Side chains at the interface of a minibinder and a bacterial repressor

The target is a transcriptional repressor from Candidatus Glassbacteria, or possibly one domain of it. Its site comprises an exposed β-strand, the loops and short helical stretch before it, and a helix near the C-terminus.

Target sequence: MPTRPQKRMTSQRRIILEELLKSGMHPTADELFLTVRERIPRISLGTVYRNLRSLAEDGRVRPLSDGSRMRFDGNLREHYHIRCLNCGTLDDLPAAAVKGLNESPERWSSYRIIGYKIEFVGFCPNCINASPEVSIEEEMLSDFKRCR

Starting design, a 76-residue minibinder: QSRFRFLIPPGQMPPDSIQVQIRIYLFPSGRAAIPMVVQDARGRTAPAEVRVPRDDIDLSNFRRLAAEAVEELKRQ

Folding the sequences together gives this model.
Amino acid sequence: MPTRPQKRMTSQRRIILEELLKSGMHPTADELFLTVRERIPRISLGTVYRNLRSLAEDGRVRPLSDGSRMRFDGNLREHYHIRCLNCGTLDDLPAAAVKGLNESPERWSSYRIIGYKIEFVGFCPNCINASPEVSIEEEMLSDFKRCR
Amino acid sequence: QSRFRFLIPPGQMPPDSIQVQIRIYLFPSGRAAIPMVVQDARGRTAPAEVRVPRDDIDLSNFRRLAAEAVEELKRQ
């Protein structure tokens, strides 16, 4: 009865997910497209994006906002993210790497907490000795000034 | 605010609830700065921050930060 070519779409979705998971990173659709195209030469960027959105709707990929861009995370296990202030790369940080962050947010306050997000910021290994074009202190102060 | 992204629009929050965003800055010196922003269902926000050695990031830091932010919301 179903006449849709599921094998072909499943194959594209599988390869896209494989490349996402293999990178261990959180690429944009554009960045992922470059690696996916090596395996599927005729694939378009639009097709990669549509597959990523479909995977996200199915709960198999987590979309991450990064300013005006969307990044994608194939790791559905509990973890934290760390952003490099120099290059903007968003990496995984295992929950076990940070002491004391494994408890439920509901114990942080007597108020009912219905949502939370935790993100780490620092420098990646490629940028640890980077030029001082970006300052952690300036970034942090910017976050605070916008809360008034 | 591009740096703090709240997950739930205030109009969709229960009236007695808050949501929390935390960013943990890890300095090369081995210290951490932990700015927190809390938002209530009316869209009001309050910040808090603590600075600790990175090995001291624990539940009590977050409880203290949340309490400080809540008290600031009450003053608004």

Nothing here is measured: structures and changes in binding alike come from computation. Each mutant is built on and compared with the baseline, the best design so far, which stays unless a replacement is stated. All substitutions are in the binder. Residues numbered above 76 are the target's, and the rest are the binder's unless marked otherwise.

1. Ile24, in the binder's first strand, packs against Phe120 and makes backbone hydrogen bonds to Glu119 and Val121. What does I24W do? Result: computed binding goes down sharply, and no reliable pose emerges. The indole is probably too bulky to fit beside the paired strands.

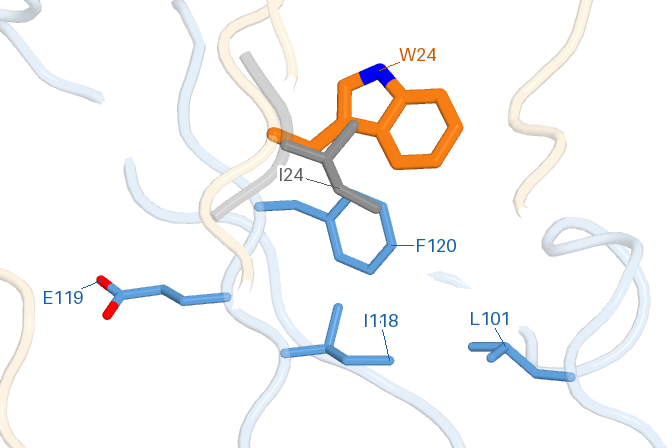
I24W near Leu101, Ile118, Glu119 and Phe120, with the old side chain gray, the new one orange and target residues blue. Here and below, any dashes link polar atoms that lie close in one sampled model; the description keeps to bonds found in a majority of the models.

2. Gly11, in a loop, has no lasting target contact, first-strand Ile22 lies against Trp108 and Ile118, and Phe27 touches Ile136. How does G11D + I22V + F27R fare? Result: it is expected to be a weaker binder, with an uncertain placement. Shortening Ile22 or putting a charge beside Ile136 could each cost hydrophobic packing.

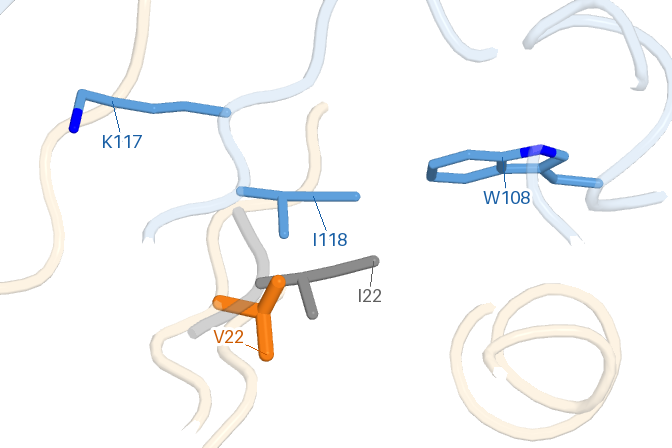
I22V with Trp108, Lys117 and Ile118.

3. Loop residues Arg5 and Pro28 only graze the target, the first at its Ser65 and Gly67, the second at Ile136, while Ile24 rests on Phe120. What follows from R5S + I24R + P28R? Result: the modelled interaction gets much weaker, leaving no dependable pose. Arg24 is the likeliest cause, since, like tryptophan, it outgrows isoleucine, and it also brings charge to a greasy surface.

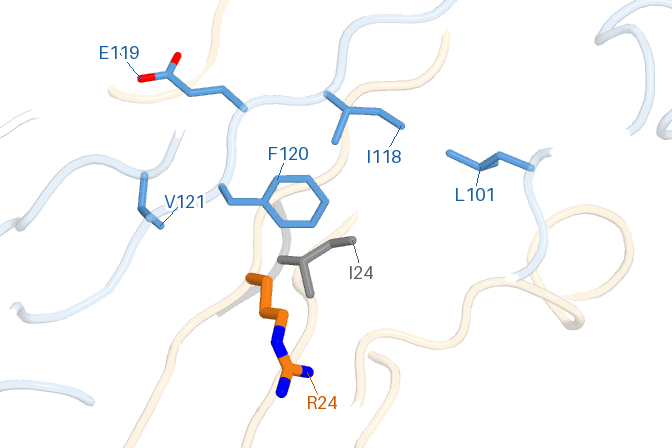
I24R among Leu101, Ile118, Glu119, Phe120 and Val121.

4. Third-strand Glu49 touches Met140 and Phe144. In the binder's helix, Phe62 and Arg63 flank Trp108, with Phe62 also reaching Leu101 and Arg63 bonding to the Arg107 backbone. What about E49K + F62Y + R63Y? Result: the set is predicted to impair binding, and its pose is unresolved. A hydroxyl at 62 may suit the nonpolar patch poorly, but no substitution can be singled out.

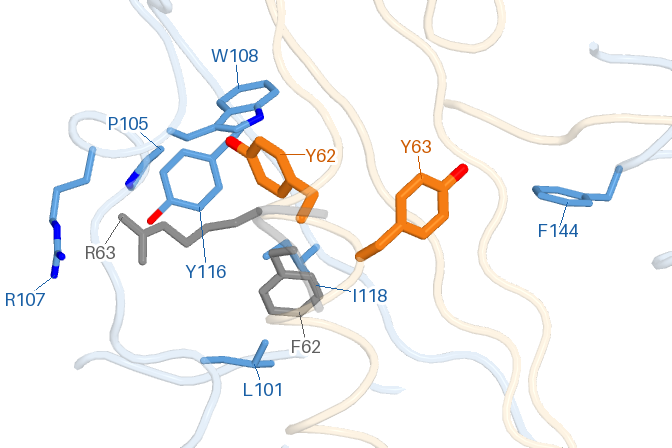
F62Y and R63Y near Leu101, Arg107, Trp108 and Ile118.

5. Third-strand Thr45 hydrogen-bonds to the Cys147 backbone. Helix residues Leu59 and Ala66 both touch Trp108, and Leu59 also meets Glu103. What is the effect of T45V + L59D + A66T? Result: computed binding goes up, and this becomes the baseline. Asp59 lies against Asn102 and hydrogen-bonds to Trp108, while Thr66 bonds to that tryptophan's backbone. Ile24 gains Ile118 and Leu26 gains Ile82. Together these plausibly outweigh the bond lost by Val45, which hardly reaches Cys147.

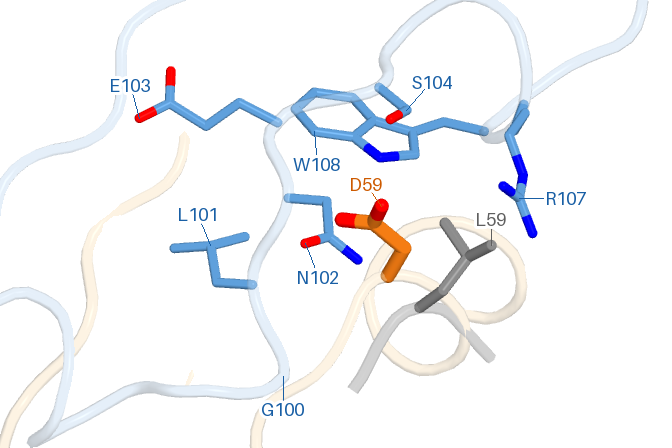
L59D near Asn102, Glu103, Arg107 and Trp108.

6. Phe27 ends the first strand against Glu133 and Ile136, and Asp59 bonds to Trp108. Does F27T + D59N change matters? Result: the modelled interaction stays about level. Thr27 keeps both neighbours and hydrogen-bonds to Glu133. Asn59 leaves Trp108 for bonds to Gly100, Asn102 and Glu103, so the polar gains and losses may cancel.

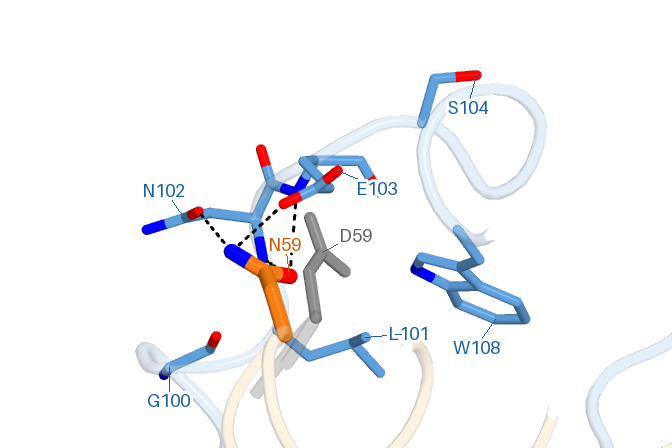
D59N beside Gly100, Asn102, Glu103 and Trp108.

7. Val20 packs on Ile113 while its backbone pairs with Gly115 and Lys117, and loop residue Asp58 touches Gly100. How does V20D + D58A compare? Result: it is expected to be a far weaker binder, with no trustworthy pose. Forcing a carboxylate against Ile113 is the probable cost, and aspartate also favors β-strands less than valine does.

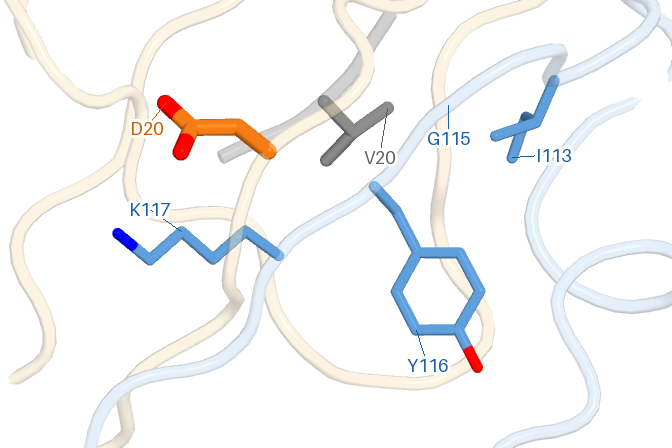
V20D, superimposed on the baseline's pose, with Ile113, Gly115, Tyr116 and Lys117.

8. Ser17 touches Arg112 from the loop leading into the strand where Val20 meets Ile113. What does S17P + V20A bring? Result: computed binding drops steeply. Pro17 adds contact with Ile114, but Ala20 loses Ile113 despite keeping its backbone bonds. Taken with mutant 7, this suggests that position 20 needs enough nonpolar bulk to reach Ile113, though neither mutant isolates it.

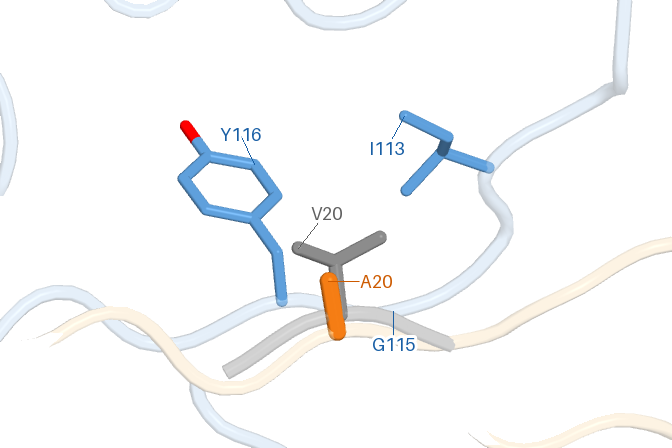
V20A with Ile113, Gly115 and Tyr116.

9. Loop residue Phe4 lies on Asp143 and Cys147, and Asp59 bonds to Trp108. First-strand Tyr25 spans Val121, Ile136, Glu139 and Met140 and hydrogen-bonds to Asp143. What happens with F4Y + Y25R + D59F? Result: the modelled interaction gets much weaker. The binder shifts, Tyr4 leaves the target's helix, and Arg25 loses Glu139, Met140 and Asp143. Phe59 packs broadly but forms no hydrogen bond. Losing the tyrosine's link between the target's strand and helix may matter most.

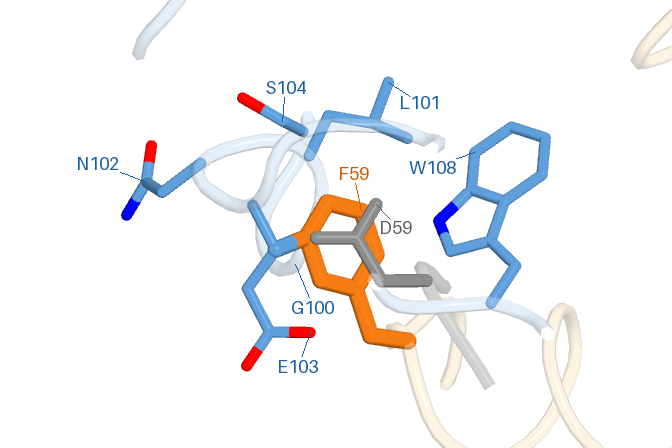
D59F near Gly100, Leu101, Asn102, Glu103 and Trp108.

10. With Phe4 resting on Asp143 and Cys147, what does F4W do alone? Result: predicted binding is essentially unchanged. Trp4 retains both contacts and bonds to the Asp143 backbone, while Arg23 loses touch with Val121. This position seems to have room for a larger ring without profiting from it.

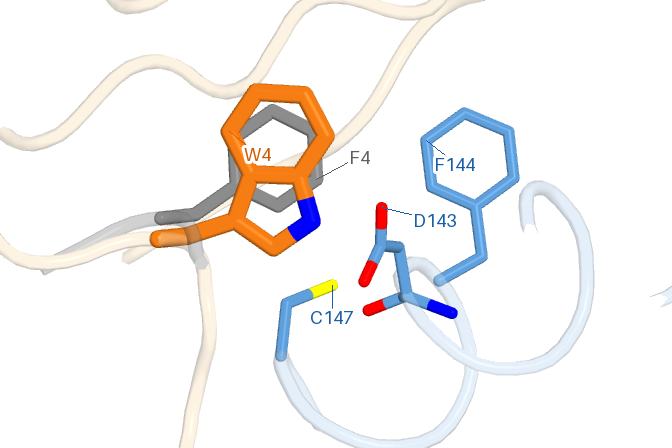
F4W with Asp143, Phe144 and Cys147.

11. Pro35, in the second strand, touches Phe144. What comes of P35L? Result: the substitution is predicted to improve binding and joins the baseline. Leu35 covers Asp143 as well as Phe144, and Pro47 gains Cys147. Leucine probably fills the space against the target's helix better, and it restores a backbone NH that may steady the binder's sheet.

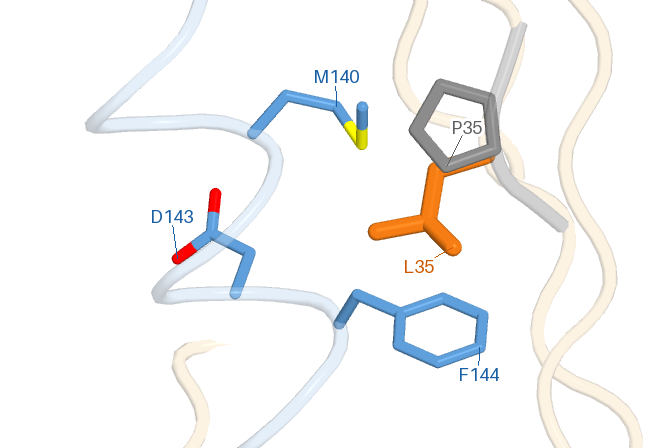
P35L facing Met140, Asp143 and Phe144.

12. Loop residue Ile18 packs on Tyr111 and Ile113, first-strand Arg23 forms salt bridges with Glu119 and Asp143, and second-strand Val37 touches Cys147. How does I18F + R23K + V37N do? Result: computed binding goes down. Asn37 keeps its contact, but Phe18 loses Ile113 and Lys23 bridges only to Asp143. Arginine's broad guanidinium is probably better at serving both acids, though either loss could contribute.

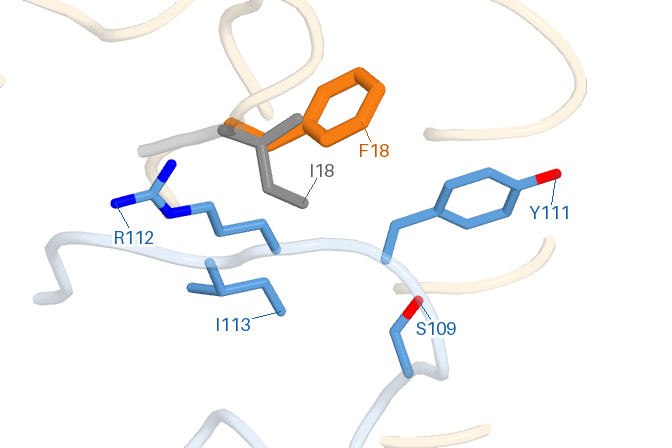
I18F near Ser109, Tyr111, Arg112 and Ile113.

13. Tyr25 reaches from Val121 to Asp143, and Asp59 hydrogen-bonds to Trp108 and the Asn102 backbone. What is the outcome of Y25E + D59L? Result: the pair is predicted to impair binding severely. Glu25 retains only Val121 and Met140, Arg23 loses its bridges to Glu119 and Asp143, and Leu59 makes no hydrogen bonds. The starting design also has Leu59, so suspicion falls more on the missing ring and the new acid among acids at 25.

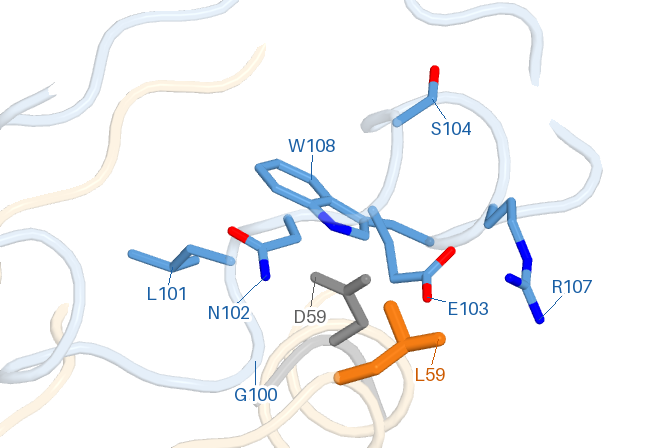
D59L near Asn102, Glu103, Arg107 and Trp108.

14. Glu49 lies against Phe144, and Asp58 against Gly100. What does E49R + D58N do? Result: the modelled interaction gets stronger, making this the baseline. Arg49 extends over Met140 and Phe144, Asn58 barely meets Gly100, and Thr66 now packs on Trp108. Arginine's reach may help, as may shedding negative charge opposite an acid-rich site. Lys49 appears in the unsuccessful mutant 4, so positive charge here is no guarantee.

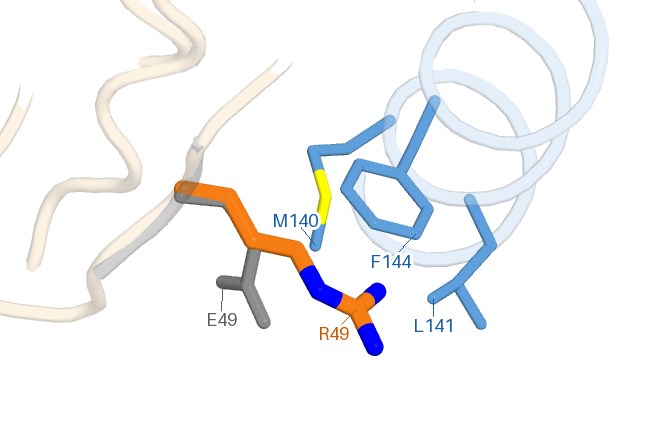
E49R with Met140, Leu141 and Phe144.

15. First-strand Leu26 nestles against Ile82, Leu93 and Phe120, and loop residue Ile57 pairs its backbone with Leu101. How does L26Y + I57Q fare? Result: it is expected to be a weaker binder. Tyr26 keeps the same neighbours, but Gln57 loses the backbone pairing and Thr66 its bond to Trp108. Those losses, or a polar ring in a hydrophobic pocket, may be responsible.

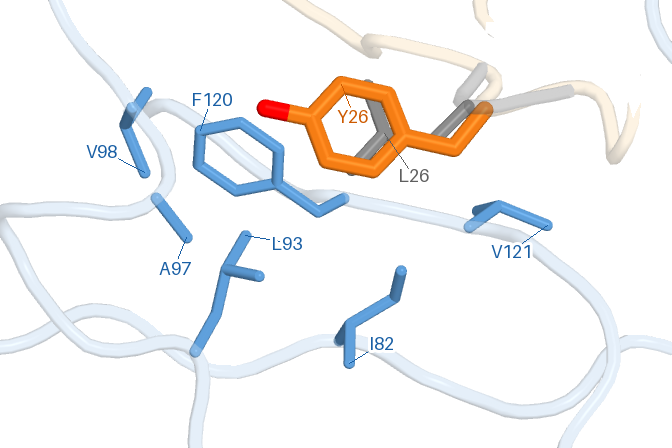
L26Y among Ile82, Leu93, Val98 and Phe120.

16. Asp16, in a loop, only brushes Tyr111 and Arg112, as first-strand Gln21 does Lys117. What follows from D16K + Q21Y? Result: computed binding hardly moves. Lys16 stays peripheral, while Tyr21 packs on Lys117 and hydrogen-bonds to Glu119. These contacts may be too exposed to water to add much.

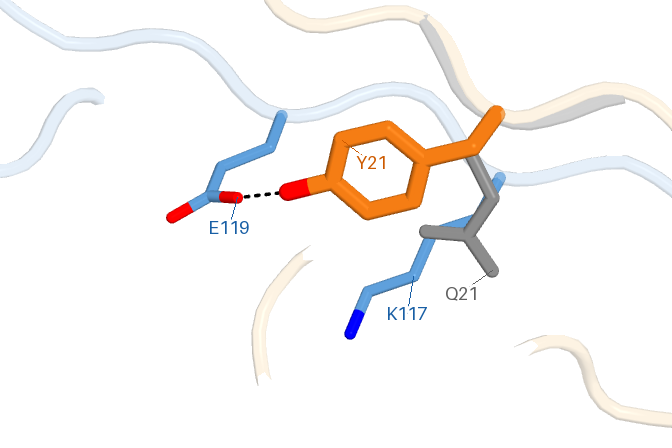
Q21Y with Lys117 and Glu119.

17. Leu26 occupies the pocket beside Phe120. In the third strand, Pro47 touches Phe144 and Cys147, and Ala48 skims Phe144. What about L26F + P47G + A48I? Result: the modelled interaction weakens greatly. Phe26 keeps its neighbours and Ile48 packs on Phe144, but Gly47 loses contact, the binder shifts, and the Arg51 salt bridge to Glu137 breaks. Crowding at 26 and a loosened third strand are both plausible causes.

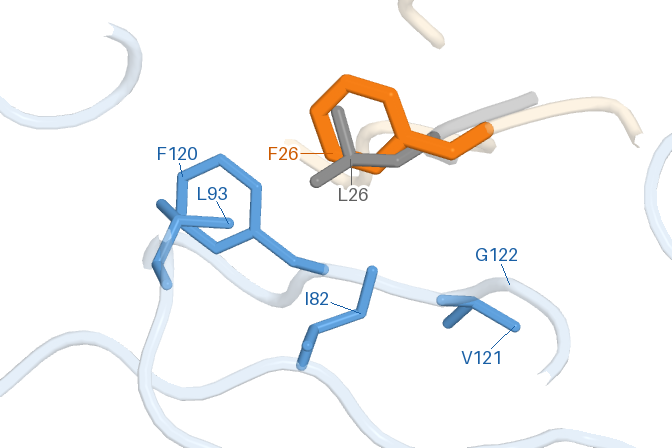
L26F with Ile82, Leu93, Phe120, Val121 and Gly122.

18. Beyond Leu26 and its pocket, Pro28 touches Ile128, Pro132 and Glu133, while Thr66 meets Trp108 and Ser109. What does L26F + P28F + T66R do? Result: computed binding falls a long way. Phe26 and Arg66 preserve their contacts, while Phe28 trades Pro132 and Glu133 for Phe123. As in mutant 17, Ile24 loses Ile118, hinting that a ring at 26 nudges the strand out of place.

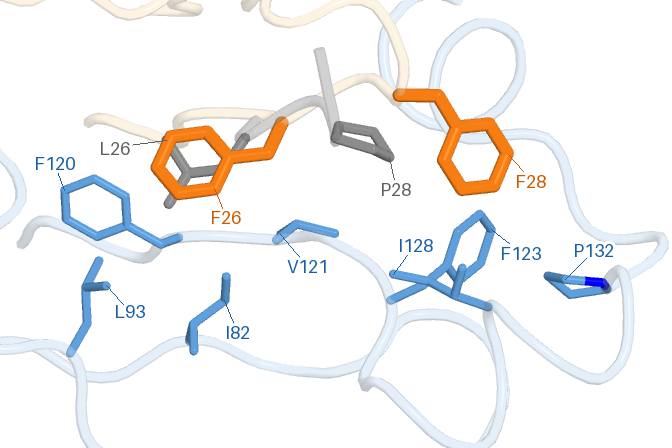
L26F and P28F near Ile82, Leu93, Phe120, Phe123, Ile128 and Pro132.

19. Gln21 grazes Lys117, and Phe62 sits against Leu101 and Trp108. How does Q21W + F62W compare? Result: it is predicted to impair binding. Trp21 packs on Lys117 and Trp62 keeps both neighbours, but Asp59 swaps its Trp108 bond for Asn102 and Arg107, and Arg3 loses its salt bridges. The larger ring at 62 may disturb its surroundings, though the contacts give no clear explanation.

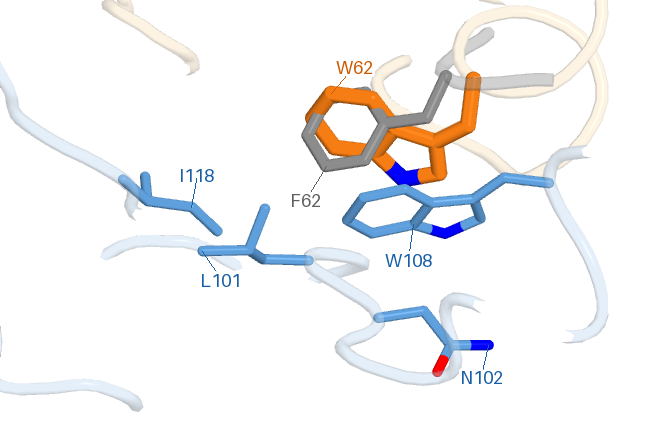
F62W with Leu101, Asn102, Trp108 and Ile118.

The best design overall is mutant 14, which carries P35L + T45V + E49R + D58N + L59D + A66T. It is expected to be a much stronger binder than the start, and its interface is modelled with confidence.

Final design: QSRFRFLIPPGQMPPDSIQVQIRIYLFPSGRAAILMVVQDARGRVAPARVRVPRDDINDSNFRRLTAEAVEELKRQ

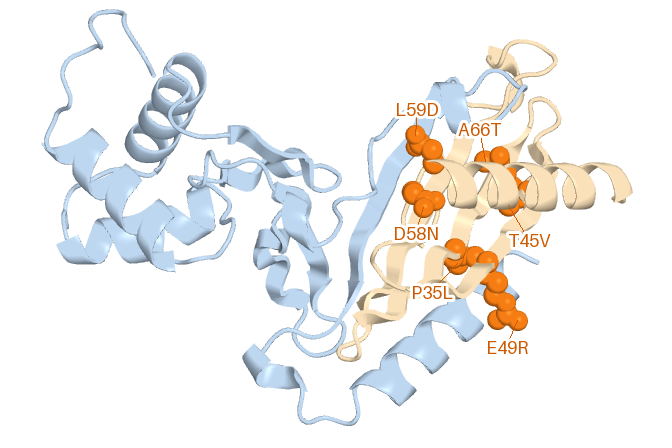
The final complex, with the target pale blue, the binder pale orange and side chains that differ from the start as orange spheres.

For this target, the predictions favor a binder strand whose backbone pairs along Gly115 to Val121, with medium-sized aliphatic side chains on and just before it: Ile18, Val20, Ile22, Ile24 and Leu26. Tyr25 links that strand to the target's helix, and Arg23 engages Glu119, Glu139 and Asp143. Against Met140 and Phe144, they favor the reach of Leu35 and probably Arg49. Around Trp108, they favor Phe62 flanked by small hydrogen-bonding residues such as Asp59 and Thr66. Positions 4, 16, 21 and 27 appear more tolerant.

The models argue against bulk at 24, rings at 26, a charged or shortened side chain at 20, charged replacements for Tyr25, and probably anything larger than phenylalanine at 62. Only I24W, F4W and P35L are tested alone, so the other preferences are inferred from combined substitutions.